# Side-chain swaps in a nanobody designed against a Nudix hydrolase domain protein

The starting design was a nanobody modelled against a Nudix hydrolase domain-containing protein from a Flavobacteriales bacterium. All structures and changes in binding described here came from computation, not experiment.

Target: MRKDIHIPKVEGVSMAVVKETDNVDAEWGVYLINHKTVELKNIIVASKGYGNINDEEIKTSTLRHFHDEVGANSFQKIEKIMPDVFGLNNEYMLTFYIDGVIHDRKYIFVPDSVLEDNLIQIPLVERPGILIR

Starting nanobody: QVQLQESGGGLEQPGGSLRLSCATSGVDFDIILMGWYRQAPGKQRELVATFVSEDKTIYADFVEGRFTISRDNAKNTVYLQMNGLRPEDTAVYYCHAIVDLLVTRSFGQYWGQGTQVTVSS

Residues are numbered sequentially along each chain, not by an antibody scheme. The nanobody lay across the target's strands, with CDR3 residue F107 against target A46, S47, K48, T62, E91 and M93, and binder D100 salt-bridged to target K48. Framework residues Y37, L47 and W111 met target Y97, I102 and I7, while CDR1 and CDR2 reached target I44, R64 and F66.

Each mutant was built on the best design so far, the incumbent, and replaced it only if predicted to be better. All swaps were in the binder.

## E54→D, K56→R and I98→L

Together, E54→D, K56→R and I98→L were expected to help, and the mutant became the incumbent. In CDR2, position 54 still had no steady contact and R56 lay against target F66 as lysine had. In CDR3, L98 kept isoleucine's contact with target M93. These similar contacts did not reveal which swap mattered.

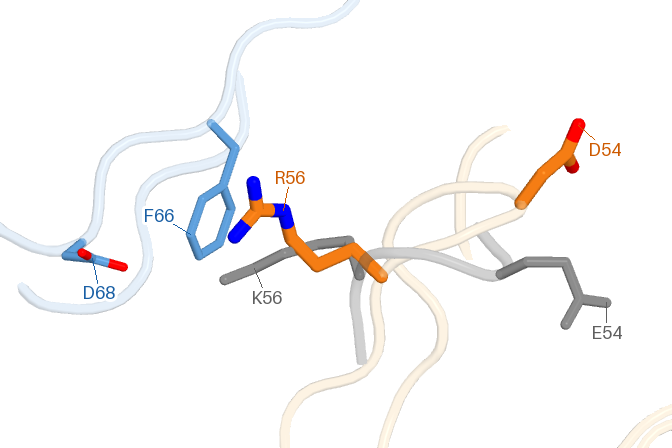
K56→R and E54→D near target F66 and D68, with old side chains gray, new ones orange and target residues blue. The close-ups each come from a single predicted structure, whose polar contacts are dashed; only those that persist from model to model count as bonds in the text.

## T50→R

The modelled interaction got weaker with T50→R. This CDR2 threonine had only grazed target Y97, whereas arginine lay against target I44, which binder L33 no longer touched. Salt bridges gained elsewhere did not compensate, suggesting that a long, charged side chain suited this hydrophobic spot poorly.

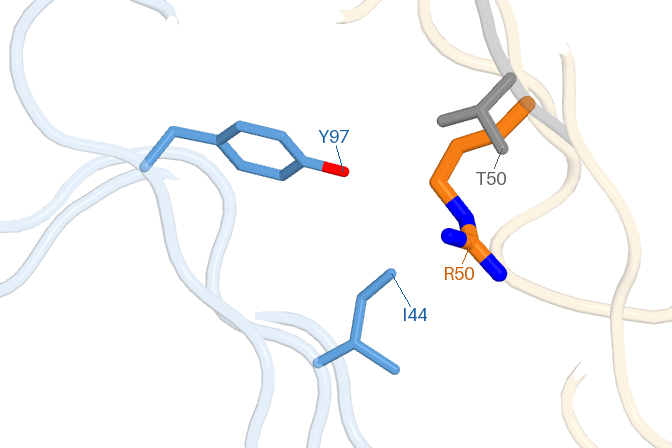
T50→R with target I44 and Y97.

## F107→M

F107→M strengthened the modelled interaction and was carried forward. Methionine preserved this CDR3 position's backbone hydrogen bonds to target E91 and K106 and most of its packing, exchanging target T62 for Y92. A flexible chain may have fitted the strand surface better than a rigid ring.

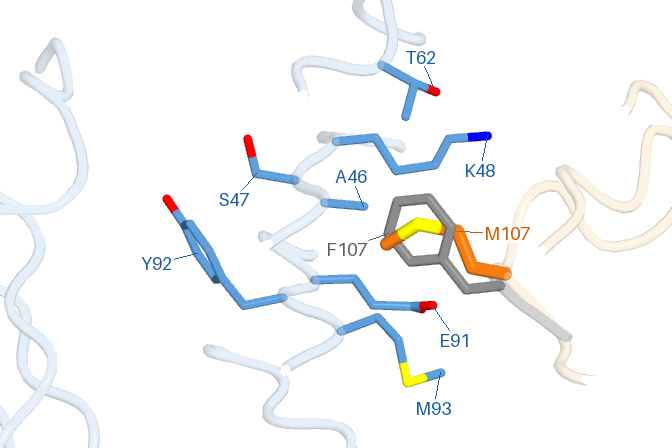
F107→M with target A46, S47, K48, T62, E91, Y92 and M93.

## R105→E

R105→E, in CDR3, was expected to hurt greatly. Glutamate retained the contacts with target K48 and Y50 but lost the hydrogen bond to the backbone of target I58. It also placed a negative charge near target E57, so repulsion was a likely cause.

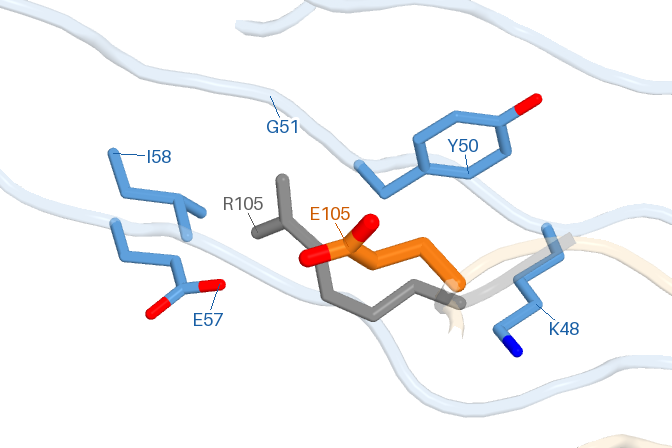
R105→E with target K48, Y50, G51, E57 and I58.

## L33→V, S53→D and D100→E

With L33→V, S53→D and D100→E, the modelled interaction became much weaker. In CDR1, position 33 moved from target R64 to I44. Position 53 in CDR2 still only brushed target R64, and E100 kept aspartate's bonds to target K48 and T62. Framework backbone hydrogen bonds to target G100 and I102 disappeared, but no single swap could be blamed.

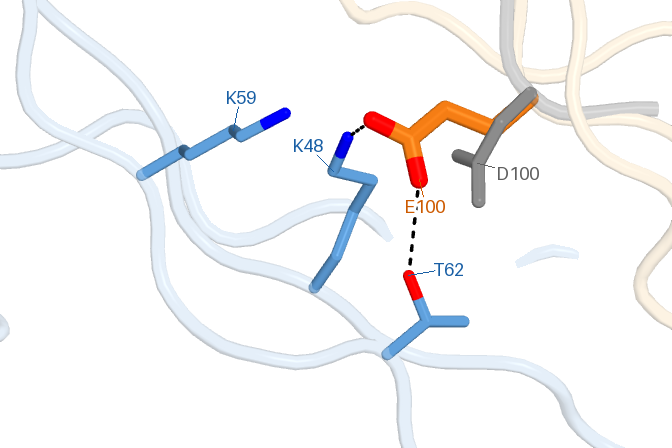
D100→E with target K48, K59 and T62.

## S53→T

S53→T alone was expected to hurt severely. Threonine, like serine, hardly reached target R64, although binder R45 lost its backbone hydrogen bond to target I102. The local contacts did not explain so large an effect from an added methyl group.

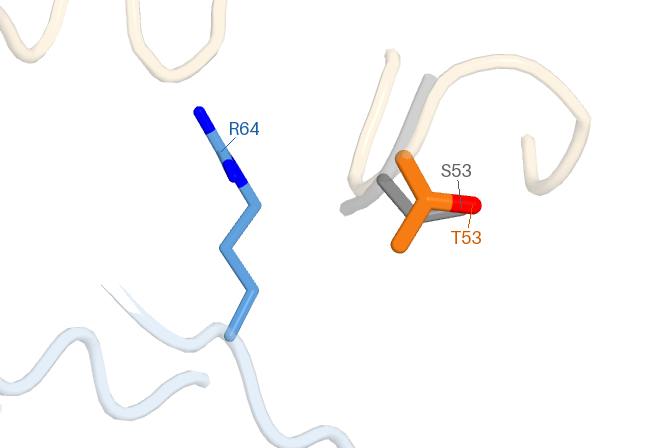
S53→T with target R64.

## S53→Y, D100→A and T104→Y

Combining S53→Y, D100→A and T104→Y made the modelled interaction far weaker, leaving no reliable pose. Binder S53 and T104 had only skimmed target R64 and Y50, respectively. Alanine could not supply D100's salt bridge to target K48 or its hydrogen bond to T62, but that cost was not isolated.

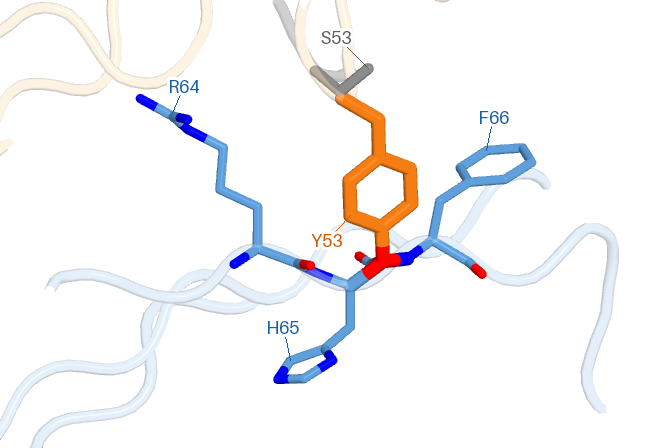
S53→Y with target R64, H65 and F66.

## I32→L, V52→M and I58→R

A large loss of binding was predicted for I32→L, V52→M and I58→R, and the mutant could not be placed with confidence. Binder I32 had rested on target T62 and R64, V52 on target I44 and F66, and I58 on target N42 and F66. Longer side chains in CDR2 may have disrupted this compact packing.

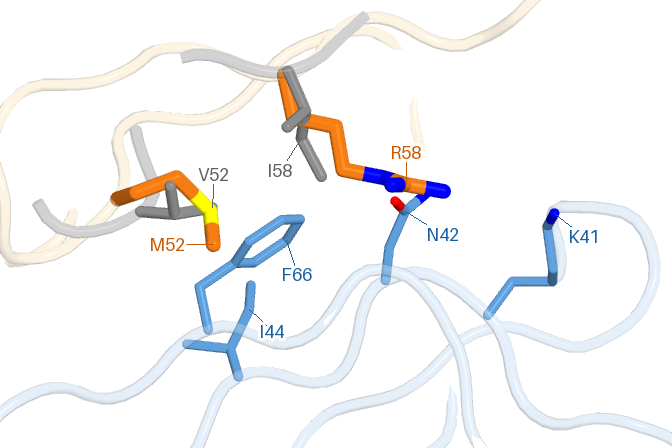
V52→M and I58→R, laid onto the earlier design's pose, with target K41, N42, I44 and F66.

## S53→G, D54→Y and S106→N

The set S53→G, D54→Y and S106→N was expected to hurt badly and gave no dependable pose. In the incumbent, D54 had by now formed a salt bridge with target R64, which tyrosine could not replace, and S106 hydrogen-bonded to target E91 and K106. Glycine may also have loosened CDR2, but the effects were inseparable.

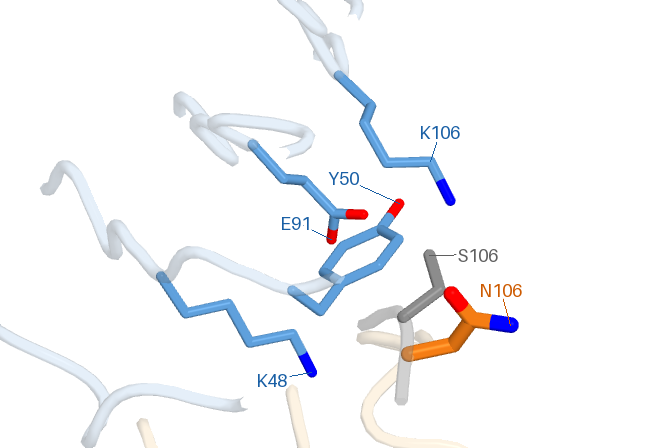
S106→N with target K48, Y50, E91 and K106.

## S53→Y

On its own, S53→Y weakened the modelled interaction sharply. Tyrosine packed against target R64, which serine had scarcely met, while binder W111 lost contact with target I5. The extra packing evidently did not pay, and serine may have mattered more for the shape of CDR2.

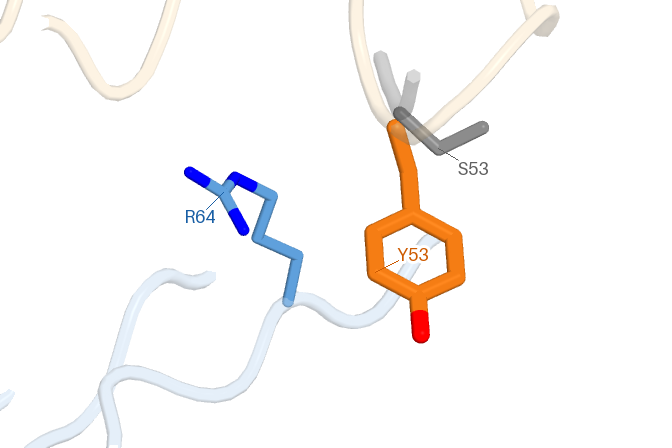
S53→Y with target R64.

## Q109→F

Q109→F was expected to help, and this mutant became the incumbent. The CDR3 ring gave up glutamine's hydrogen bond to target D104, still lay against target M93 and D104, and also reached target R105. Binder H96 now hydrogen-bonded to target D104. Broader nonpolar packing, with that aspartate still partnered, plausibly explained the gain.

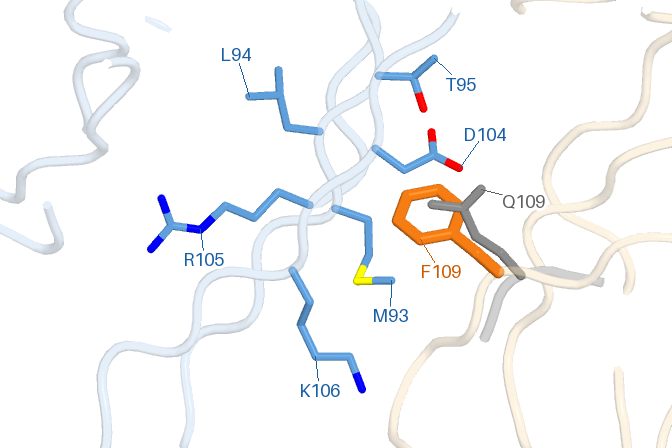
Q109→F with target M93, L94, T95, D104, R105 and K106.

## G108→M

G108→M left the modelled interaction about the same and was not kept. Glycine had made only marginal contact with target M93, and methionine merely brushed target M93 and K106, apparently burying little surface.

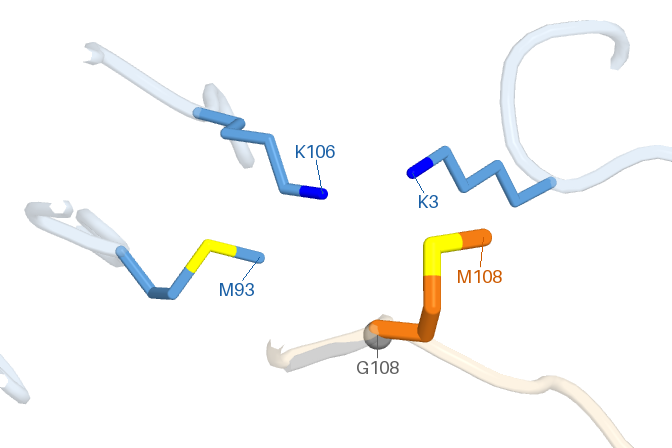
G108→M with target K3, M93 and K106.

## I58→V

Little change in binding was predicted for I58→V, so the incumbent stayed. The shorter CDR2 side chain lost target N42 but still met F66, suggesting that the N42 contact was dispensable.

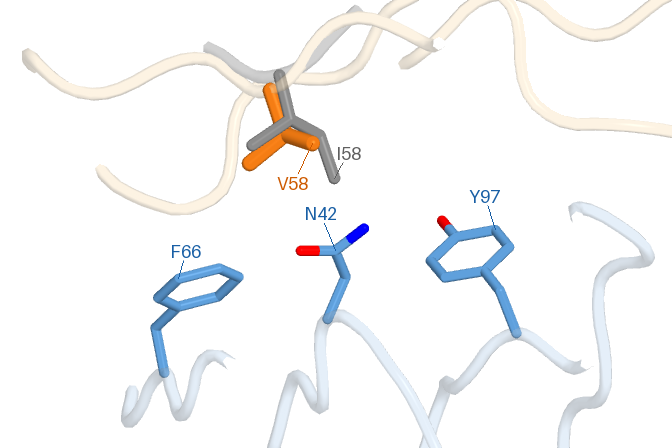
I58→V with target N42, F66 and Y97.

## R105→G, M107→F and F109→S

The modelled interaction weakened under R105→G, M107→F and F109→S. Of binder R105's contacts, glycine kept only the backbone hydrogen bond to target K48. F107 regained target T62, and S109 hydrogen-bonded to target D104 but lost the ring's packing. Reduced CDR3 packing and the reversal of a favorable swap may both have contributed.

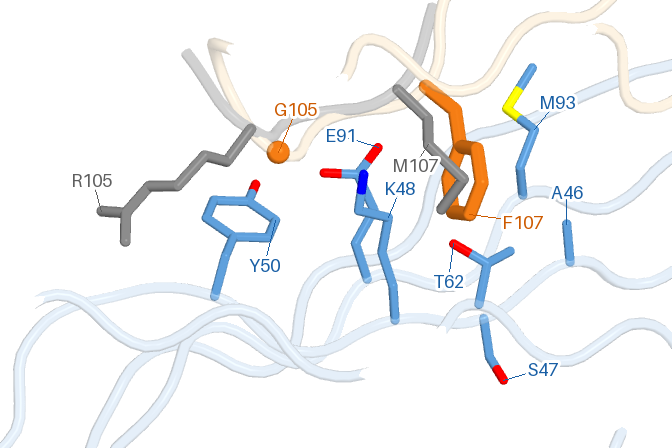
M107→F and R105→G with target A46, S47, K48, Y50, T62, E91 and M93.

## R105→F

R105→F was expected to make little difference and was not carried forward. Phenylalanine lost the salt bridge to target E57 and the hydrogen bond to target I58, but lay against target Y50, E57 and K59. Packing could apparently stand in for positive charge here.

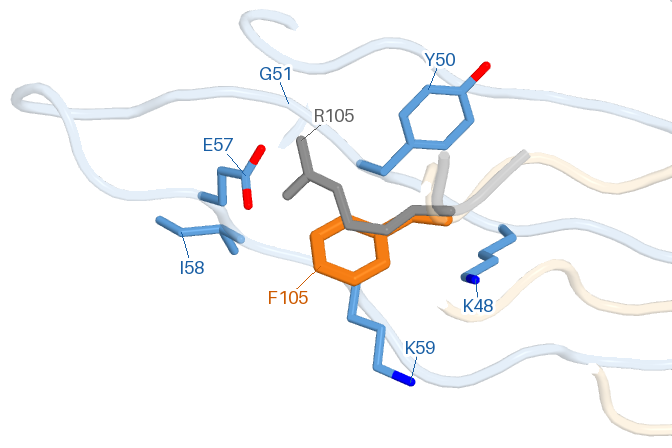
R105→F with target K48, Y50, G51, E57, I58 and K59.

## L33→T, V52→F and G108→L

L33→T, V52→F and G108→L together were expected to hurt considerably, and no trustworthy pose emerged. Binder L33 and G108 had been only loosely engaged, whereas V52 sat against target I44 and F66. Crowding by the new ring was plausible, but that swap was not tested alone.

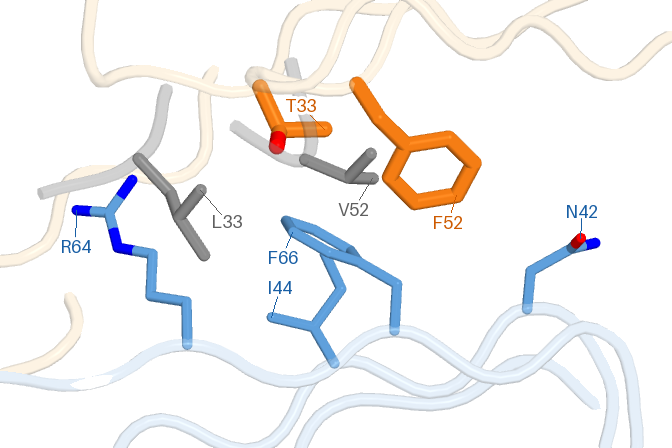
V52→F and L33→T with target N42, I44, R64 and F66.

## F109→H

With F109→H, the modelled interaction got far weaker and the pose shifted. Histidine left target M93 and R105 for I7 and I102, and hydrogen-bonded to target D104. Binder R45 lost its backbone hydrogen bond to target I102. The smaller, polar ring seemed unable to hold phenylalanine's place.

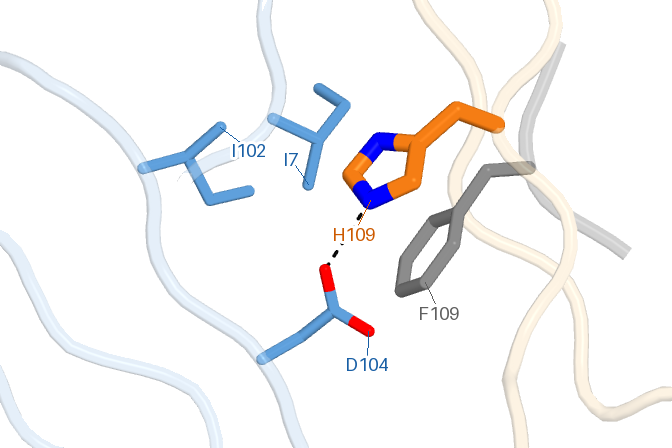
F109→H with target I7, I102 and D104, the old binder laid onto the new pose.

## The final design

The best design carried E54→D, K56→R, I98→L, F107→M and Q109→F. Its modelled interaction was much stronger than that of the start, and its interface was predicted with confidence.

Final nanobody: QVQLQESGGGLEQPGGSLRLSCATSGVDFDIILMGWYRQAPGKQRELVATFVSDDRTIYADFVEGRFTISRDNAKNTVYLQMNGLRPEDTAVYYCHALVDLLVTRSMGFYWGQGTQVTVSS

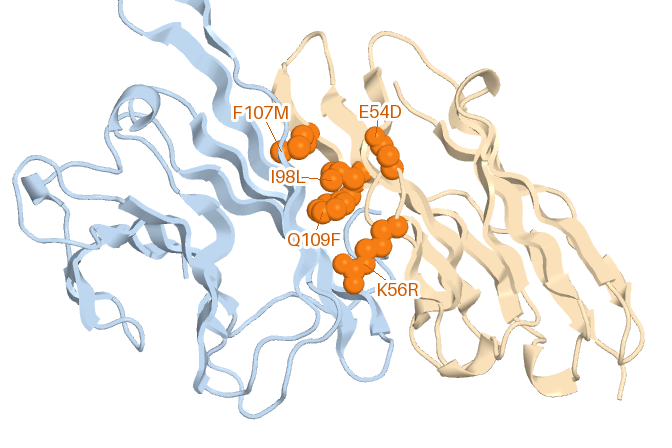
The final complex, with the target pale blue, the binder pale orange and side chains that differ from the start as orange spheres.

## What this target wants from a binder

The predictions favored nonpolar CDR3 side chains around target M93, especially methionine at binder position 107 and phenylalanine at 109, with L98 alongside. Binder position 105 accepted arginine or phenylalanine against target Y50 and E57. The favored model also paired binder D100 with target K48, S106 with target E91 and K106, D54 with target R64, and R56 with target D68, although these pairings were not tested individually.

Compact aliphatic residues at binder positions 52 and 58 covered target F66, with valine or isoleucine serving at 58. Framework residues Y37, R45, L47 and W111 held the region around target Y97 and I102 through packing and hydrogen bonds.

The predictions argued against glutamate at binder position 105, histidine at 109 and arginine at 50, and, less conclusively, against enlarging V52. They favored leaving binder S53 alone: it hardly touched the target, yet every mutant that replaced it was predicted to bind far more weakly.